Interviewer: The target is DNA mismatch repair protein MutT from Actinomycetota, possibly one domain of it.

Target sequence: MTYTSAIDVLLLLIRDSTVLLALRNGTGFADNQWNLPSGKLEAGEDAASALLRETHEEIGLTLDRASLTLSSMVHFRNEHGEGRLGLFFRPRWWDGEPVNAEPHKCARIAWFPLDALPDNTYPYTRIGVDLYQRRRNFAAHGWNT

Starting minibinder: MRKISLREGLDSLERFLEEQRERVRRSGSRGARAAEAEIAAQERVLRALRRAADDDSLDVELF

The predicted pose of the binder on its target:
């Protein structure tokens, strides 16, 4: 049987030891929890292009591809048993300020200290932030339970 | 609904890492060696994921 997994691109927008999170609402996934801006990799685009597209769609920033670094990868199994590979990118610079560009899917955006994320931060997001802080590049979650 | 395979996604990421390495080399910046080492570490993770995908092992914890 061939294993299939969704590929996600997630944004670590980090400034002054804070990270930008979005409170999802009405999406059916991680609702009422804080998440990194993120989306699925689609056919016909590469991972960096997907990250740029999702960033513009969700928070209105036009990132320079040259600014992106890959921070980590997470092999994540969600609460429904669905396996995903998360690709966590960090821009080293950007112009402008993020805004909530998808208010029908996102109740608000806010900056949180890297060491004091909200209690209702989705595990995928929490793992990615933790890996960044610990200078680690991989984790697995949800597979041995 | 059009899906992308895990292998296609890993290939895409590999091309991104190659692009990033070239950019780091071209910059000539202080810290280029450290940046290249980080890229190499990411490439090792990517290769391990590809092997696990080829062996149908991605439904268990890796590493």
């Amino acid at each position: 049987m061939t294993y299939t997994s969704a590929i996600d691109v997630l944004l670590l927008l980090i400034r002054d030891s804070t990270v930008l999170l979005a409170l999802r609402n009405g999406t059916g996934f991680a609702d009422n929890q804080w998440n990194l801006p993120s989306g699925k990799l689609e056919a016909g685009e590469d991972a960096a292009s997907a990250l740029l597209r999702e960033t513009h769609e969700e928070i209105g920033l036009t990132l320079d591809r040259a600014s992106l670094t890959l921070s980590s990868m997470v092999h994540f199994r969600n609460e429904h048993g669905e396996g995903r590979l998360g690709l966590f990118f960090r821009p080293r610079w950007w112009d402008g300020e993020p805004v909530n560009a998808e208010p029908h899917k996102c109740a608000r955006i806010a900056w949180f200290p890297l060491d004091a994320l909200p209690d209702n931060t989705y595990p995928y997001t929490r793992i990615g932030v933790d890996l960044y802080q610990r200078r680690r590049n991989f984790a697995a979650h949800g597979w041995n339970t | 609904m059009r899906k992308i395979s895990l292998r296609e996604g890993l290939d895409s990421l590999e091309r991104f890492l190659e692009e990033q390495r070239e950019r780091v080399r071209r910059s000539g910046s202080r810290g280029a060696r450290a940046a290249e080492a980080e890229i190499a570490a990411q490439e090792r993770v990517l290769r391990a994921l590809r092997r696990a995908a080829d062996d149908d092992s991605l439904d268990v914890e890796l590493f």

Where is the site?

Designer: Two binder helices and their flanking loops cover a largely hydrophobic surface, including target strand residues L70, M73, L85, L87 and F138. Every structure and binding effect here is computed, not measured. Each variant is compared with the template, the best design so far.

Interviewer: What does V45→S + D56→Y + E61→D do to the starting binder?

Designer: It is predicted to bind far worse. V45, in helix 2, rests against target M73 and F138, while both loop residues only graze the target. Serine may weaken that hydrophobic contact, but no reliable pose emerges to show it.

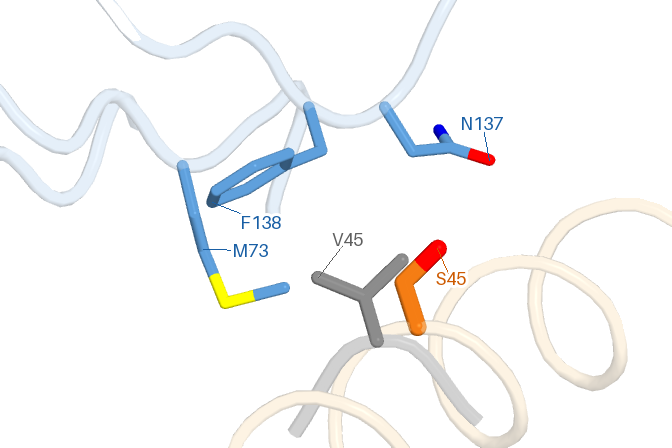
V45→S, with the old side chain gray, the new one orange, and target M73, N137 and F138 blue. Dashes in these pictures mark polar contacts in a single prediction; the text goes by what most predictions agree on, which may be fewer bonds.

Interviewer: And F16→K + E19→F + L49→I?

Designer: Predicted binding is greatly reduced, with no dependable pose. In helix 1, F16 nestles among target A48, L68, T69 and F89, and E19 forms a salt bridge with target R65. L49 meets target L85 and F138. Burying lysine and removing the bridge could both hurt.

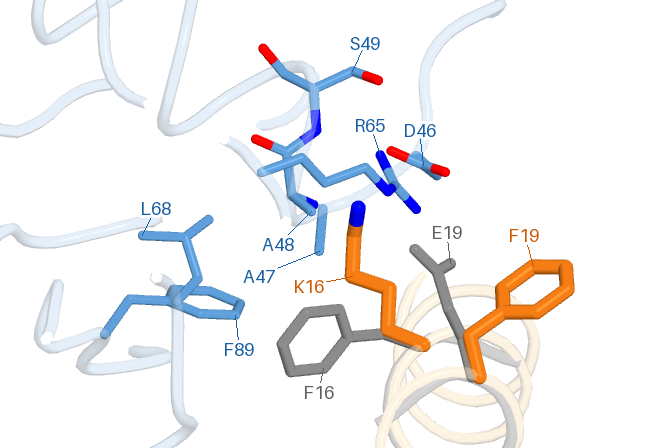
F16→K + E19→F, overlaid on the template pose near target A48, R65 and F89.

Interviewer: What about F16→M + E19→F + L58→M?

Designer: It comes out far behind in the prediction and cannot be placed confidently. The ring at 16 and the acid at 19 disappear again, along with the loop leucine against target Y3 and H75. Their effects cannot be separated.

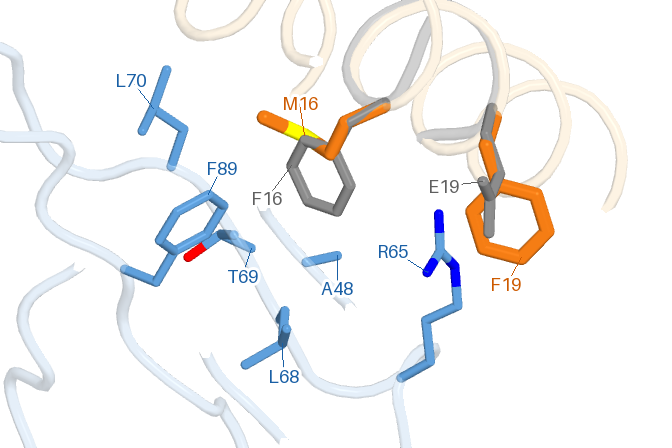
F16→M + E19→F, overlaid on the template pose near target R65, L68 and F89.

Interviewer: How does A41→H + D59→Y + F63→L fare?

Designer: It underperforms badly in silico, leaving its placement uncertain. A41 and D59 only brush target N137 and W143, respectively, and terminal F63 leans on target F138. Added bulk or lost aromatic packing might be responsible.

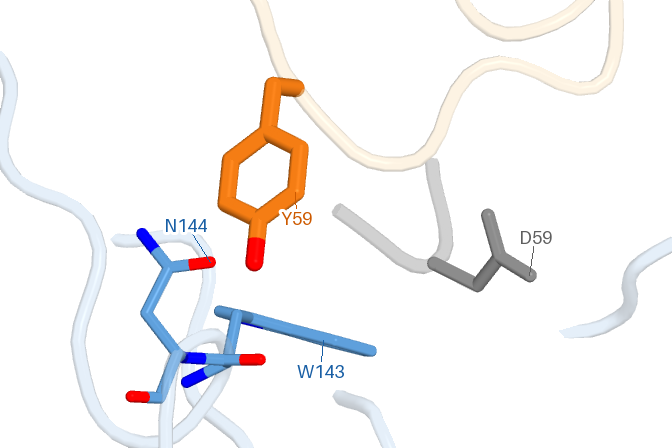
D59→Y, overlaid on the template pose beside target W143 and N144.

Interviewer: And L6→R + F16→Y + R23→K?

Designer: Together they are predicted to be very damaging, and no convincing complex forms. In helix 1, L6 contacts target Y3 and L85, and R23 contacts target A66. A charge at 6 or a hydroxyl at 16 may suit nonpolar surroundings poorly.

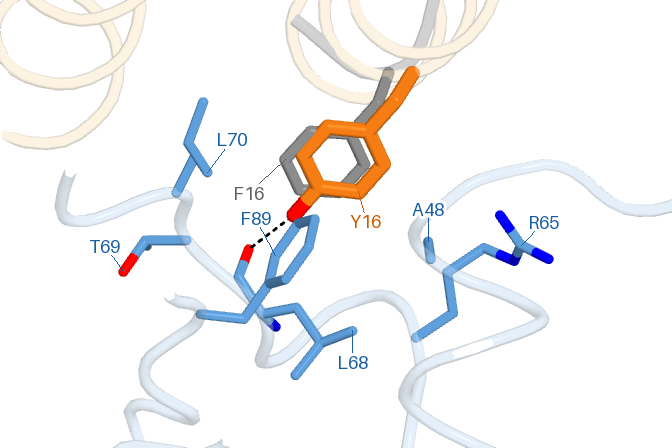
F16→Y among target A48, L68, L70 and F89.

Interviewer: What happens with L17→F + E61→D + L62→Q?

Designer: Predicted binding is reduced. F17 keeps leucine's contact with target L70, and binder I4 gains target E42, but neither mutated tail residue holds a steady contact. Polar glutamine giving up target F138 is a plausible cause.

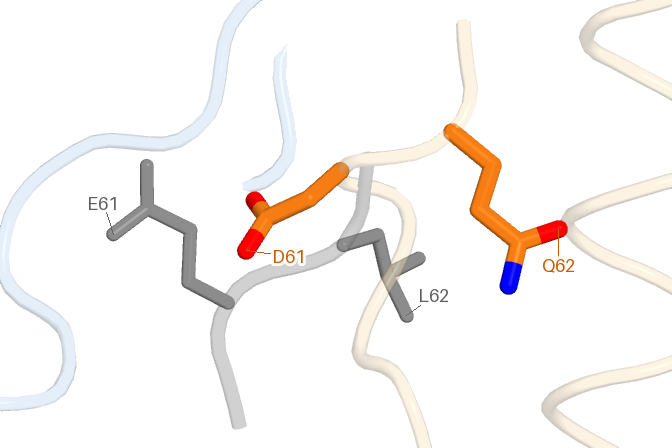
L62→Q + E61→D, with the old binder overlaid on the new pose.

Interviewer: And S12→K + L58→M + F63→V?

Designer: This variant is predicted to bind much worse and has no trustworthy pose. S12, in helix 1, sits against target D46 and hydrogen-bonds to the target's A47 backbone. Lysine may not fit there, though altered loop contacts with target Y3, H75 and F138 could also matter.

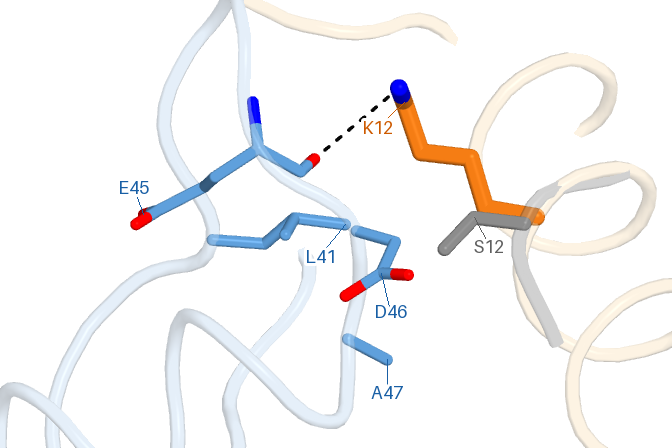
S12→K beside target L41, D46 and A47.

Interviewer: What about L13→Y + E19→R?

Designer: It falls far behind in the prediction, without a reliable pose. Tyrosine may crowd the space L13 fills against target L70, M73 and L87, while arginine would face target R65 with a like charge.

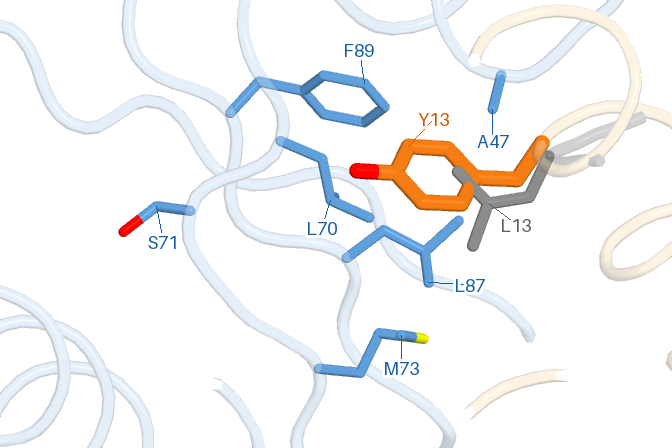
L13→Y, overlaid on the template pose near target L70, M73 and L87.

Interviewer: And I4→V + L13→V?

Designer: Predicted binding is improved, making this the template. In the opening loop, V4 touches target E42 and A43 as well as L41. V13 keeps target M73 and L87, while binder F16 takes over the contact with target L70. Smaller hydrophobic side chains may let this region settle closer.

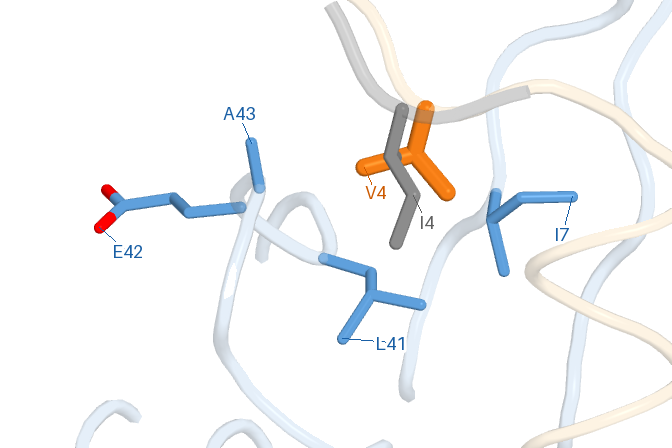
I4→V beside target L41, E42 and A43.

Interviewer: How does Q42→N + L58→P + D59→N fare?

Designer: It outperforms the template in silico and replaces it. In helix 2, the shorter N42 keeps a hydrogen bond to the target's L70 backbone and trades one to target S71 for one to target N137. P58 retains target Y3, adds W143 and makes a backbone hydrogen bond to target H75, perhaps steadying the loop. N59 still only skims target N144. Binder A41 also gains a hydrogen bond, and binder L49 and V60 gain packing, so credit may be shared.

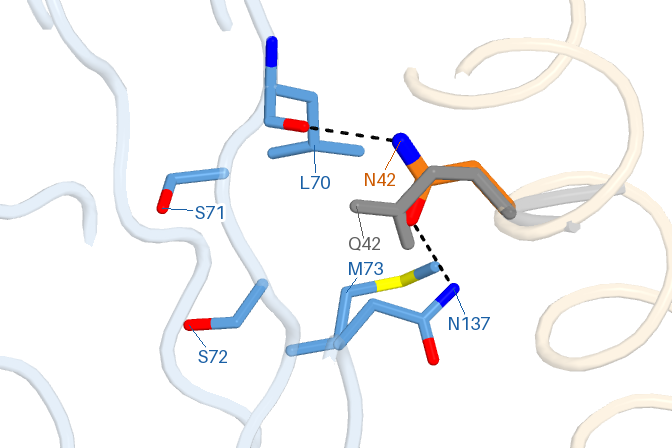
Q42→N near target L70, S71 and N137.

Interviewer: What about M1→R + Q20→D + L62→V?

Designer: Predicted binding is essentially unchanged, so the template stays. Position 20, in helix 1, exchanges a hydrogen bond to the target's L68 backbone for a salt bridge with target R92. Binder R23 now lies near that arginine, possibly cancelling the gain. Position 1 remains unengaged, and V62 preserves contact with target F138.

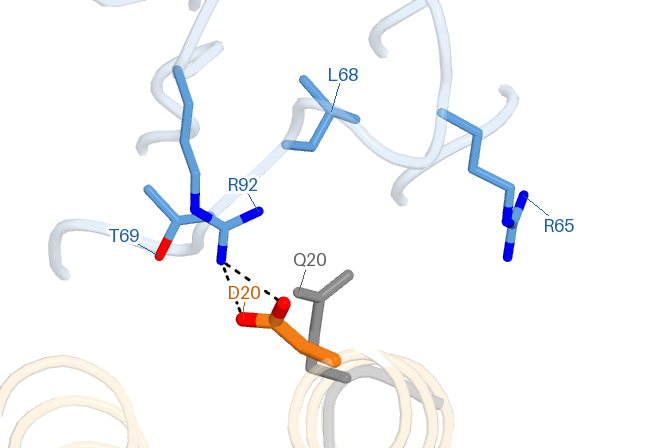
Q20→D near target L68, T69 and R92.

Interviewer: And L17→Y + E38→L + N59→D?

Designer: The combination is predicted to be highly damaging, with no dependable placement. The original residues only lightly touch target L70, T69 and N144, respectively, so the contacts do not explain this result.

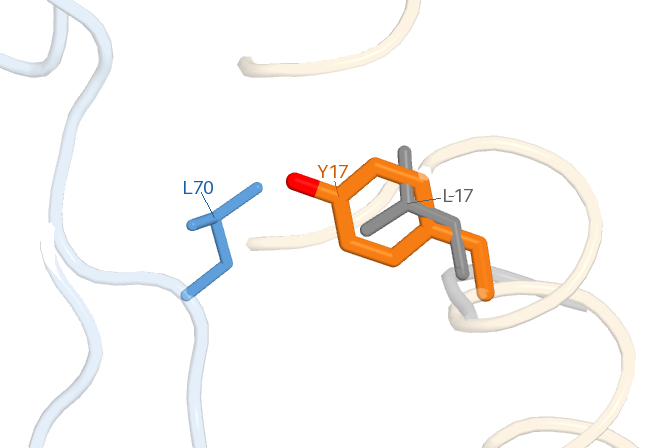
L17→Y beside target L70.

Interviewer: What does L6→A + G9→D + L49→F do?

Designer: Predicted binding is sharply reduced. In helix 1, A6 loses target Y3 and L85, and D9 presses an acid against hydrophobic target I7 and L41. In helix 2, F49 adds target H75 and F138 to L85, yet binder V4 and V13 both shed contacts. The new packing apparently cannot offset those disruptions.

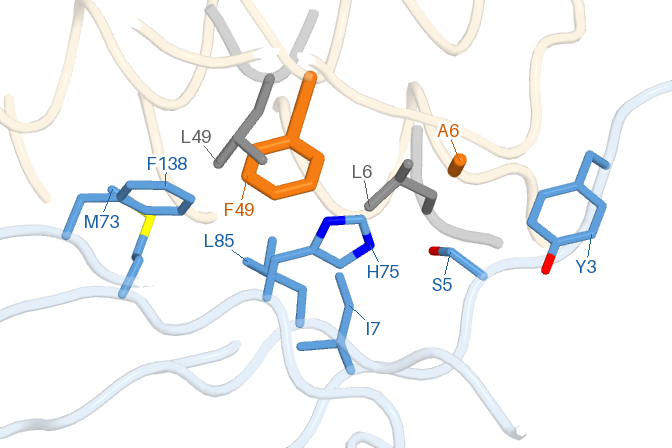
L49→F + L6→A near target Y3, H75, L85 and F138.

Interviewer: And M1→R + E38→N + L62→V?

Designer: This comes out ahead in the prediction and becomes the template. Where E38 in helix 2 grazes target T69, N38 hydrogen-bonds to target T69, N137 and the L70 backbone. R1 gains a salt bridge with target E42, and V62 keeps target F138. Since the other two mutations also appear in the variant with unchanged predicted binding, E38→N seems the likeliest contributor, though it is not isolated.

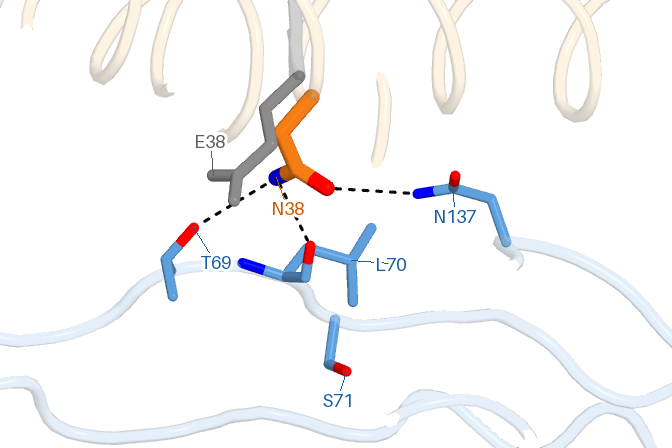
E38→N near target T69, L70 and N137.

Interviewer: What about R1→S + E19→N + N42→H?

Designer: It is predicted to bind worse. The salt bridges to target E42 and R65 both vanish. H42 reaches target S72 and M73 and shifts its backbone partner from L70 to S71, while binder A41 and V45 lose target N137. Its broader contact seemingly fails to repay those losses.

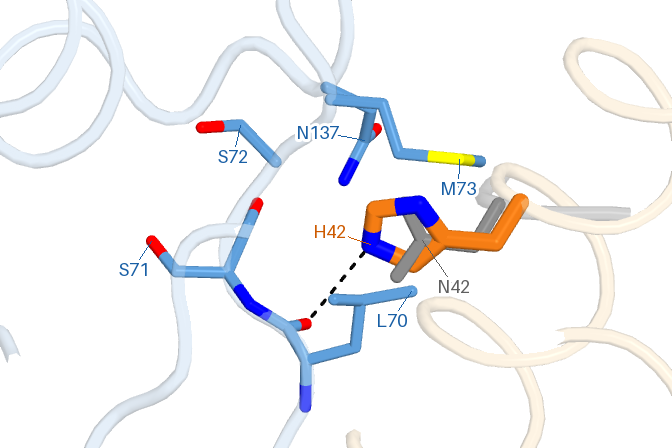
N42→H near target L70, S71, S72, M73 and N137.

Interviewer: And V45→K + N59→Y?

Designer: That pair greatly underperforms in silico. K45 retains target F138 but loses M73 and N137, and Y59 makes no lasting contact. Binder V13 also loses target M73, and N38 its bond to target N137. A long, charged side chain probably disturbs this hydrophobic center.

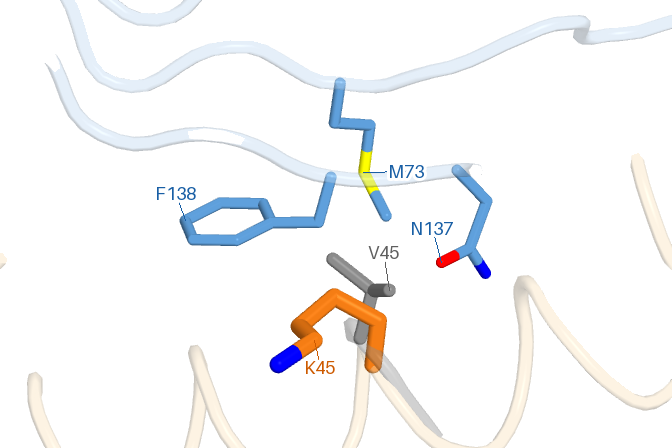
V45→K beside target M73, N137 and F138.

Interviewer: How does V13→Y + V62→L fare?

Designer: It is predicted to bind far worse, with no credible pose. Leucine at 62 meets target F138 in earlier templates, so suspicion falls on tyrosine, probably too bulky where V13 meets target M73 and L87.

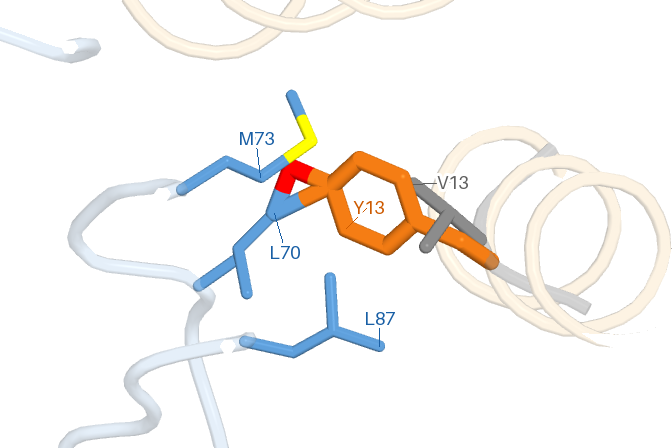
V13→Y near target L70, M73 and L87.

Interviewer: Which design is best overall?

Designer: The one carrying M1→R + I4→V + L13→V + E38→N + Q42→N + L58→P + D59→N + L62→V. It is predicted to bind far better than the start, with a confidently modelled interface.

Its sequence: RRKVSLREGLDSVERFLEEQRERVRRSGSRGARAAEANIAANERVLRALRRAADDDSPNVEVF

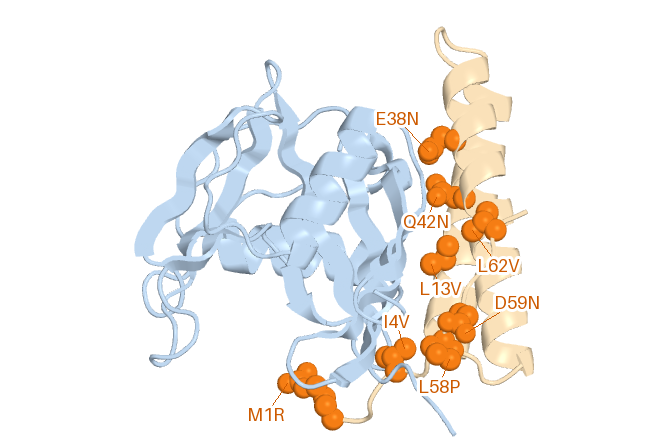
The whole final complex, with the target pale blue, the binder pale orange and mutated side chains as orange spheres.

Interviewer: What does this target want from a binder?

Designer: Because the mutations come in groups, individual preferences are inferences. The predictions favor compact hydrophobic side chains at binder positions 6, 13, 45 and 49, covering target M73, L85, L87 and F138, with F16 beside target F89. In the binder's loops, they favor V4, P58, and valine or leucine at 62.

Around that core, they favor short polar residues: S12 by the target's A47 backbone, and N38 and N42 linking the target's L70 backbone and N137. Binder R1 and E19 complement target E42 and R65. The predictions argue against tyrosine at 13, replacing F16, polar or charged residues at 6 and 45, and giving up those salt bridges.